# Side-chain replacements in an antibody Fv against a nucleotidyltransferase

The target is a nucleotidyltransferase from Actinomycetota, or possibly one domain of it: MNAPRPALVEQGFDGAPRVVNRQLVAVVREEWRVVDRWWTEEPVDRRYFDVVLESGQNVCVYRDQEASSWFTQNA

The starting Fv, numbered sequentially along its heavy (H:) and light (L:) chains, is: VH: QVQLVQSGAEVKKPGASVKVSCKAFGYTFTDYSIHWVRQAPGQGLEWVGWINPKSGRTNYAQKFQGRVTMTRDTSISTAYMELSRLRSDDTAVYYCARDERSYNPFEIWGQGTMVTVSS VL: DIQMTQSPSSVSASVGDRVTIACRASESVYIFLNWYQQRPGKAPQLLIYAANKLQSGVPSRFSGSGSGTDFTLTINSLQPEDFATYYCQQTFKKTVTFGGGTKLEIK

All structures and binding outcomes here are computed predictions, not measurements.

## Mutant 1

Against the running best, the combination of H:D99L, H:R101Y and H:Y103F likely loses heavily on binding. In the starting design, H:Asp99 rests against target Phe13, H:Arg101 hydrogen-bonds to the backbone of target Arg29, and H:Tyr103 bonds to target Ala26 and Glu54. The replacements make CDR-H3 much less polar, but the mutant cannot be placed reliably on the target, so the cause remains open.

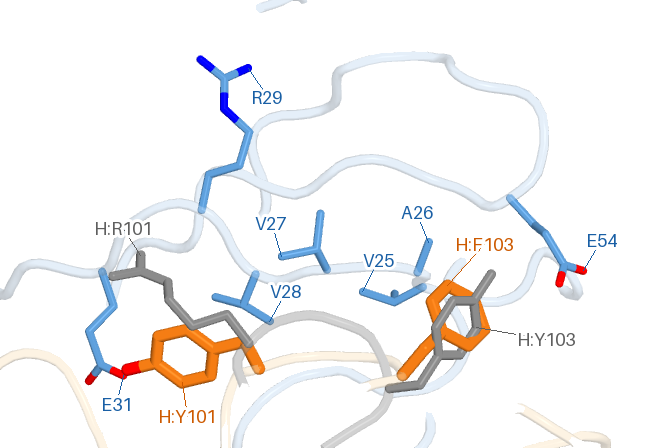
H:Y103F and H:R101Y, overlaid on the earlier pose near target Ala26, Arg29 and Glu54, with old side chains gray, new ones orange and target residues blue. The close-ups each come from a single predicted structure, whose polar contacts are dashed; some don't hold up in repeat predictions, and the text doesn't count them.

## Mutant 2

If L:Y30R and L:K94E are engineered into this binder, the target is predicted to find it a tighter partner. L:Tyr30 hydrogen-bonds to target Glu10 and touches Val19 and Leu24; arginine forms a salt bridge with Glu10 and keeps the Leu24 contact. In CDR-L3, L:Glu94 replaces a loosely engaged lysine, bonding to target Gln11 and lying against Gly12. Either change may supply the gain, and both are carried forward.

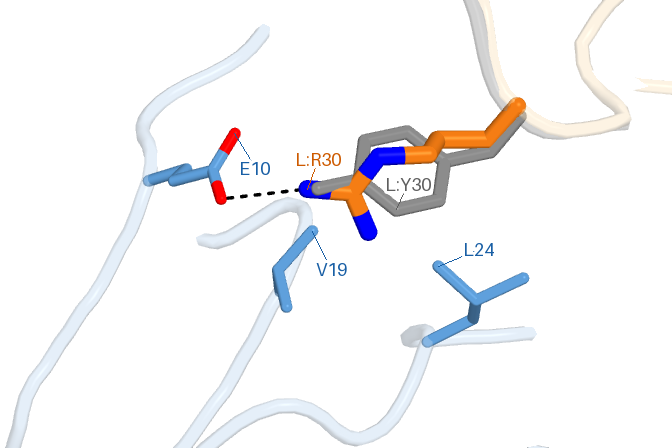
L:Y30R beside target Glu10, Val19 and Leu24.

## Mutant 3

With L:F32W in place, predicted binding is stronger than for the running best. Both rings lie against target Arg18 and Leu24, but the larger indole in CDR-L1 plausibly covers them more fully. The heavy chain also adjusts, gaining hydrogen bonds to the target backbone while H:Arg57 loses its salt bridges to target Asp14 and Glu31. The tryptophan is kept.

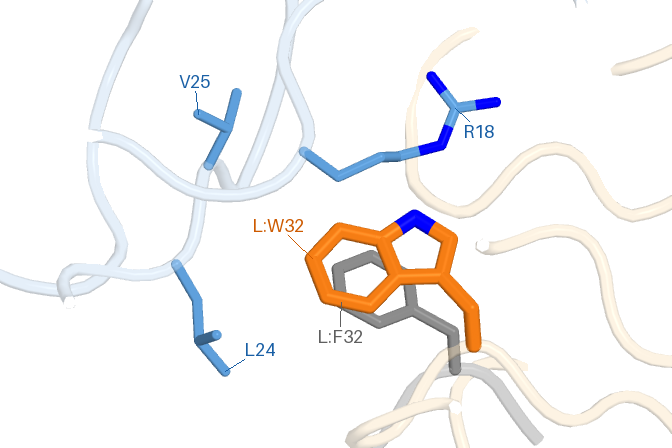
L:F32W with target Arg18, Leu24 and Val25.

## Mutant 4

If H:R57E, H:S102T and L:K93G were made, binding would probably be about unchanged. In CDR-H2, H:Glu57 turns a like-charge approach to target Arg47 into a salt bridge. However, H:Thr102 loses serine's bond to the backbone of target Ala26, and H:Tyr103 releases target Ala26 and Glu54. L:Gly93 preserves the main-chain bond to target Phe13. Gains and losses may cancel, and the running best stands.

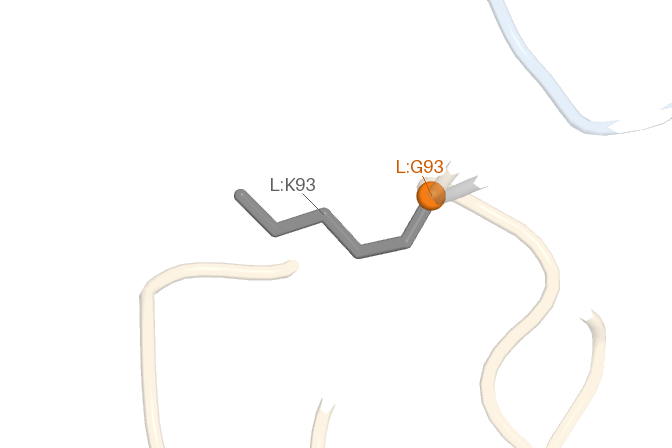
The site of L:K93G, with no target residue near enough to draw.

## Mutant 5

On its own, H:S102T pushes predicted binding downward. The hydrogen bond to the backbone of target Ala26 again disappears, and threonine only grazes Ala26 and Val27. L:Thr91 also loses contact with target Phe13. In this setting the added methyl group seems to cost a bond without compensation, so serine stays.

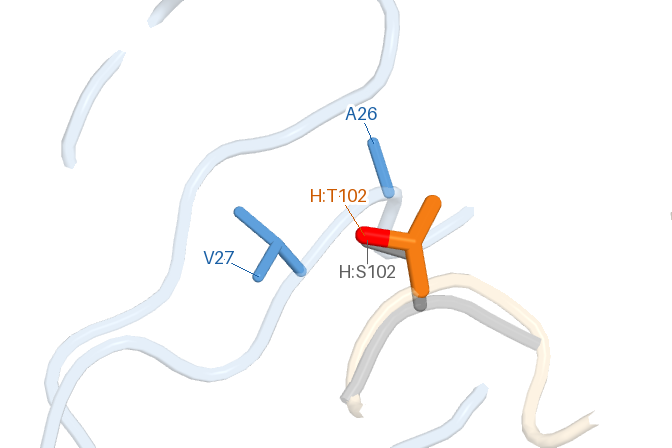
H:S102T next to target Ala26 and Val27.

## Mutant 6

The binder bearing H:R57E, H:S102T and H:Y103F is predicted to engage the target more tightly than the running best does. H:Glu57 again pairs with target Arg47. H:Phe103 gives up tyrosine's bond to target Glu54 but stays against Ala26, while H:Thr102 now meets target Val27 and bonds to the backbone of Val28. Threonine's fit apparently depends on its neighbors, although no replacement can take sole credit. All three are carried forward.

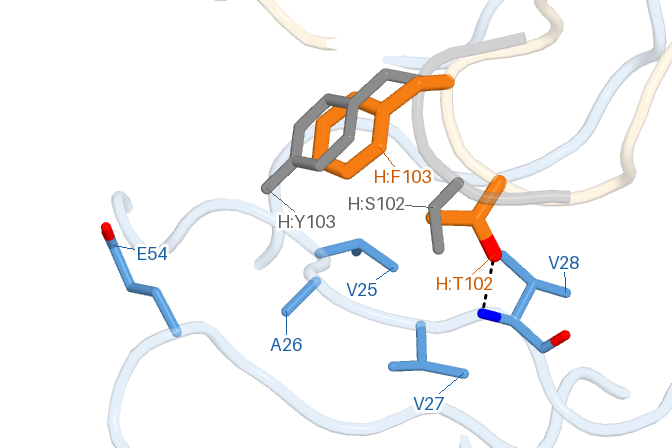
H:S102T and H:Y103F along target Val25 to Val28, with Glu54.

## Mutant 7

Against the running best, L:E94N likely ties on binding. By now L:Glu94 only brushes target Gly12 and Phe13, without its earlier bond to Gln11, and asparagine does the same. The negative charge appears to matter little here. Glutamate remains.

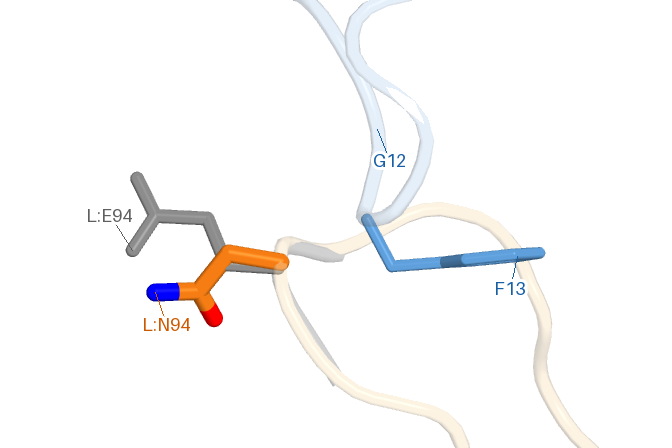
L:E94N near target Gly12 and Phe13.

## Mutant 8

If H:D99Y, H:R101I and L:W32Y are introduced, the target is expected to find the binder a much looser partner. H:Asp99 and H:Arg101 make only glancing contacts beforehand, whereas L:Trp32 covers target Arg18 and Leu24. Crowding by H:Tyr99 or the smaller ring of L:Tyr32 could be responsible, but no dependable complex emerges to distinguish them. The set is dropped.

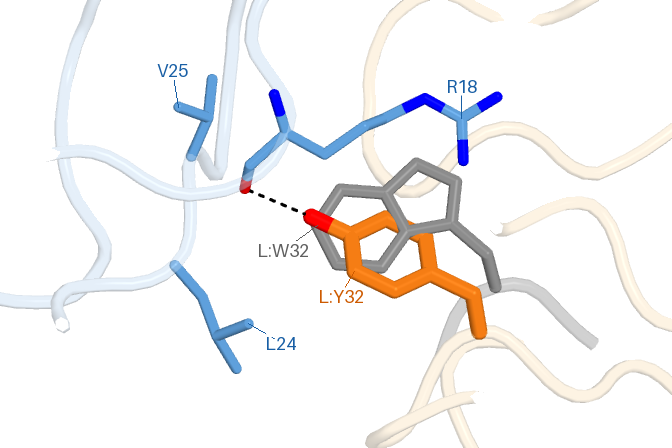
L:W32Y with target Arg18, Leu24 and Val25.

## Mutant 9

With H:S33G, H:R101I and L:T95G in place, modelled binding is stronger than for the running best. Where H:Arg101 skims target Val28 and Arg29, isoleucine settles against Ala16 and Val28, a nonpolar patch suited to a branched hydrocarbon. Neither glycine gains a contact, though both could alter loop shape. Isoleucine offers the most visible explanation, but it is not tested alone and does not rescue mutant 8. All three are retained.

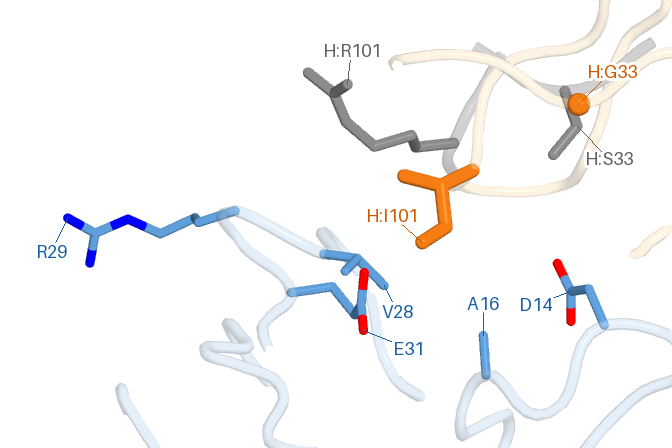
H:R101I and H:S33G, with target Ala16, Val28 and Arg29.

## Mutant 10

If H:T102A were made, binding would probably be severely compromised. Alanine lacks both the hydroxyl that bonds to the backbone of target Val28 and the branch that reaches Val27. Neighboring H:Ile101 also leaves target Ala16 and Val28, suggesting that threonine anchors this stretch of CDR-H3. Threonine stays.

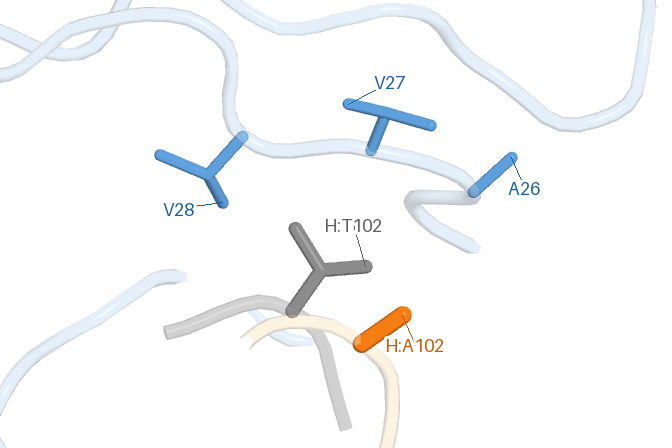
H:T102A opposite target Ala26, Val27 and Val28.

## Mutant 11

Together, H:T102K and L:T91Y push computed binding sharply downward. L:Tyr91 keeps the backbone bond to target Arg18 and adds contact with Phe13. The long, charged H:Lys102, however, hardly meets target Val28, and H:Ile101 again comes away. The resemblance to mutant 10 points to the loss of H:Thr102, without clearing the tyrosine. Neither is kept.

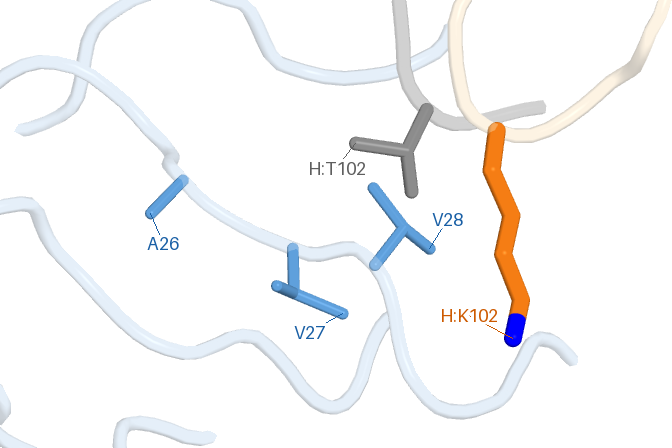
H:T102K beside target Ala26, Val27 and Val28.

## Mutant 12

The binder bearing L:R30Y, L:W32F and L:T91V is predicted to engage the target far less tightly than the running best does. The two CDR-L1 reversions trade the salt bridge with target Glu10 for a hydrogen bond and remove L:Trp32's contact with target Leu24. L:Val91 retains the backbone bond to target Arg18. The decline is consistent with mutants 2 and 3, and the set is discarded.

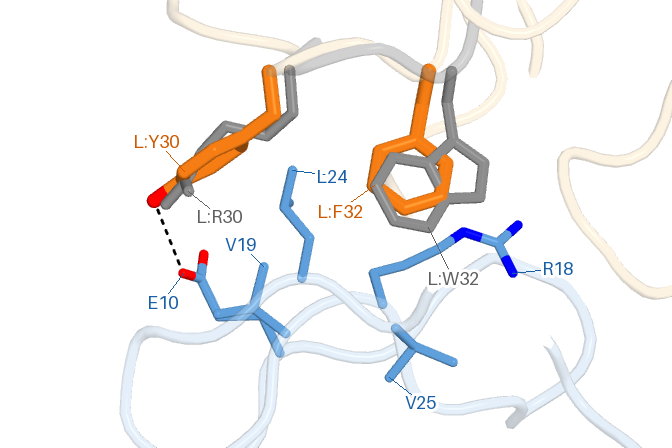
L:R30Y and L:W32F with target Glu10, Arg18, Val19 and Leu24.

## Mutant 13

Against the running best, the pair L:T91Y and L:K93W likely loses by a wide margin. L:Thr91 and L:Lys93 use their backbones to bond to target Arg18 and Phe13, respectively. Two bulky rings might obstruct that close approach, but the mutant has no trustworthy placement to confirm it. Neither is adopted.

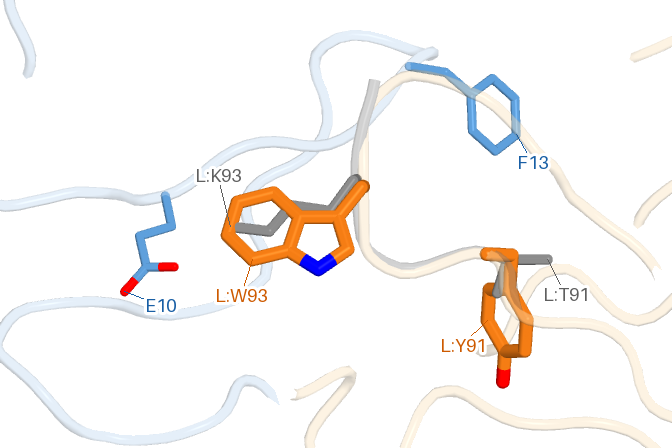
L:K93W and L:T91Y, overlaid on the earlier pose near target Glu10 and Phe13.

## Mutant 14

If H:W50L, H:T102Y and L:F92N are built in, the target is predicted to find a far looser partner. The replacements remove the H:Trp50 ring from target Phe13 and Asp14, the L:Phe92 ring from target Arg18 and Val19, and the apparent threonine anchor. The resulting complex is too uncertain to apportion blame, and the running best holds.

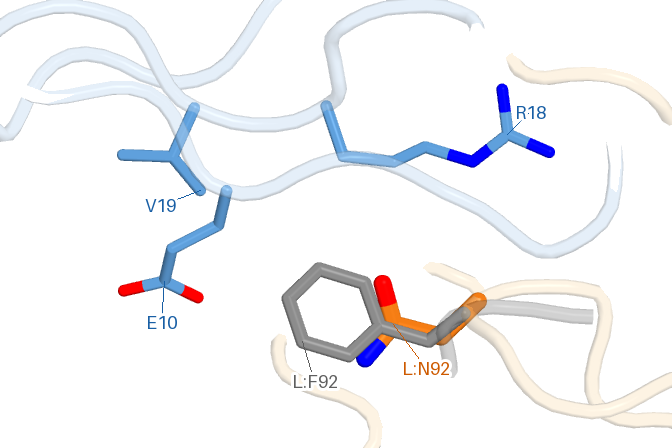
L:F92N near target Glu10, Arg18 and Val19.

## Mutant 15

With H:W50R, H:I101M and L:I31Y in place, predicted binding is much weaker than for the running best. H:Arg50 still touches target Phe13 and Asp14, and L:Tyr31 still touches target Leu24, while H:Met101 keeps target Val28 but loses Ala16. Elsewhere, L:Trp32 leaves target Leu24 and L:Lys93 loses its bond to target Phe13. The new side chains may keep their own partners at their neighbors' expense. None is kept.

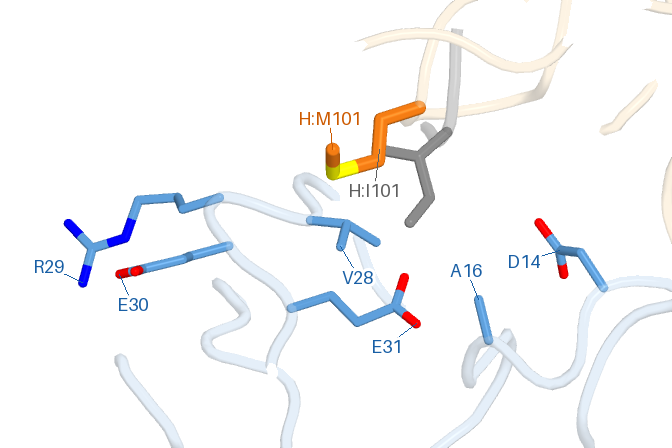
H:I101M among target Asp14, Ala16 and Val28.

## Mutant 16

If H:N104Y and L:E94I were made, binding would probably be badly impaired. H:Asn104 lies against target Phe13 and hydrogen-bonds to Asp14 and Arg18. Tyrosine touches Phe13 and Arg18 but makes neither bond, and H:Ile101 loses its packing. L:Ile94 remains peripheral, so the asparagine is the likelier source of the loss. Both replacements are set aside.

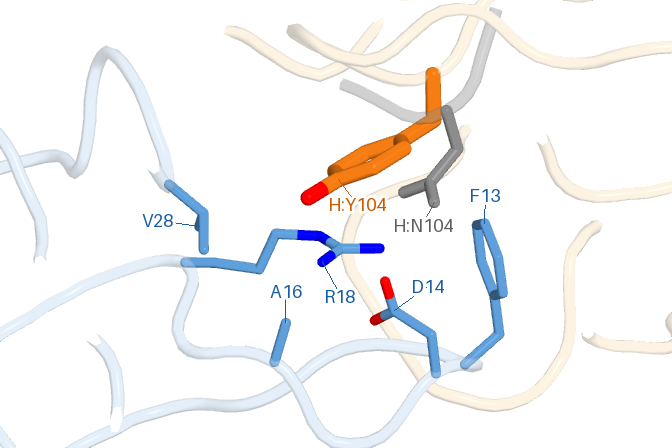
H:N104Y with target Phe13, Asp14 and Arg18.

## Mutant 17

In combination, H:D99Q, H:N104K and L:T91E push predicted binding steeply downward. H:Gln99 removes a negative charge near target Asp14, and both it and L:Glu91 contact target Phe13. Yet H:Lys104 finds no lasting partner, L:Glu91 lacks the backbone bond to target Arg18, and H:Ile101 and H:Thr102 release target Val28. New packing elsewhere apparently cannot compensate, and the set is dropped.

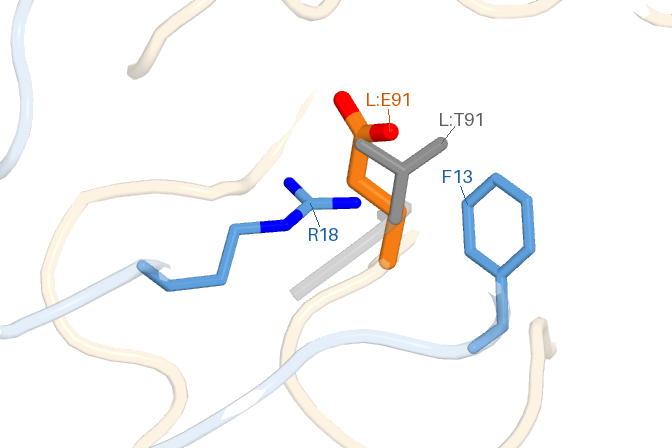
L:T91E beside target Phe13 and Arg18.

## The resulting design

Mutant 9 is the overall best, with far stronger predicted binding than the start and a confidently modelled interface. It carries H:S33G, H:R57E, H:R101I, H:S102T, H:Y103F, L:Y30R, L:F32W, L:K94E and L:T95G.

Its sequence is: VH: QVQLVQSGAEVKKPGASVKVSCKAFGYTFTDYGIHWVRQAPGQGLEWVGWINPKSGETNYAQKFQGRVTMTRDTSISTAYMELSRLRSDDTAVYYCARDEITFNPFEIWGQGTMVTVSS VL: DIQMTQSPSSVSASVGDRVTIACRASESVRIWLNWYQQRPGKAPQLLIYAANKLQSGVPSRFSGSGSGTDFTLTINSLQPEDFATYYCQQTFKEGVTFGGGTKLEIK

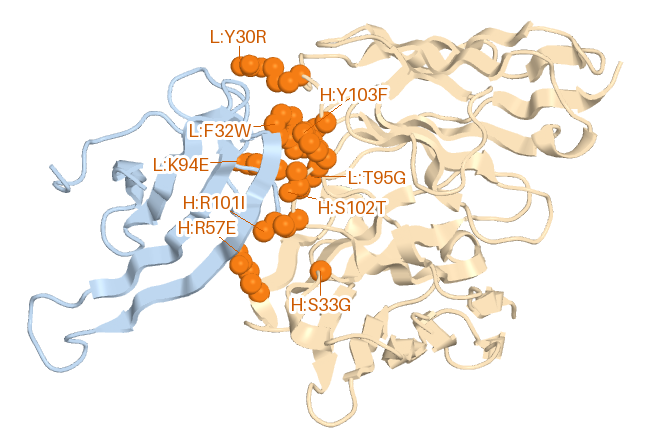
The whole final complex, with the target pale blue, the binder pale orange and side chains that differ from the start as orange spheres.

## What this target wants from a binder

In CDR-L1, the predictions favor a positive L:Arg30 facing target Glu10 and a broad aromatic L:Trp32 over target Arg18 and Leu24. In CDR-H3, they favor nonpolar H:Ile101 and H:Phe103 against target Ala16, Val28 and Ala26. Between them, H:Thr102 supplies a small, branched hydrogen-bonding side chain whose value depends on its setting. The compact amide of H:Asn104 links target Asp14 and Arg18, while aromatic H:Trp50 and L:Phe92 and the CDR-L3 backbone hold target Phe13 and Arg18.

L:Glu94 tolerates asparagine, but the predictions disfavor trimming H:Thr102 to alanine. They also disfavor large or charged side chains in place of H:Thr102, H:Asn104 or L:Thr91, and replacement of H:Trp50 or H:Asp99, although that evidence comes only from combinations. Across these mutants, extra packing generally fails to repay the loss of well-placed hydrogen bonds.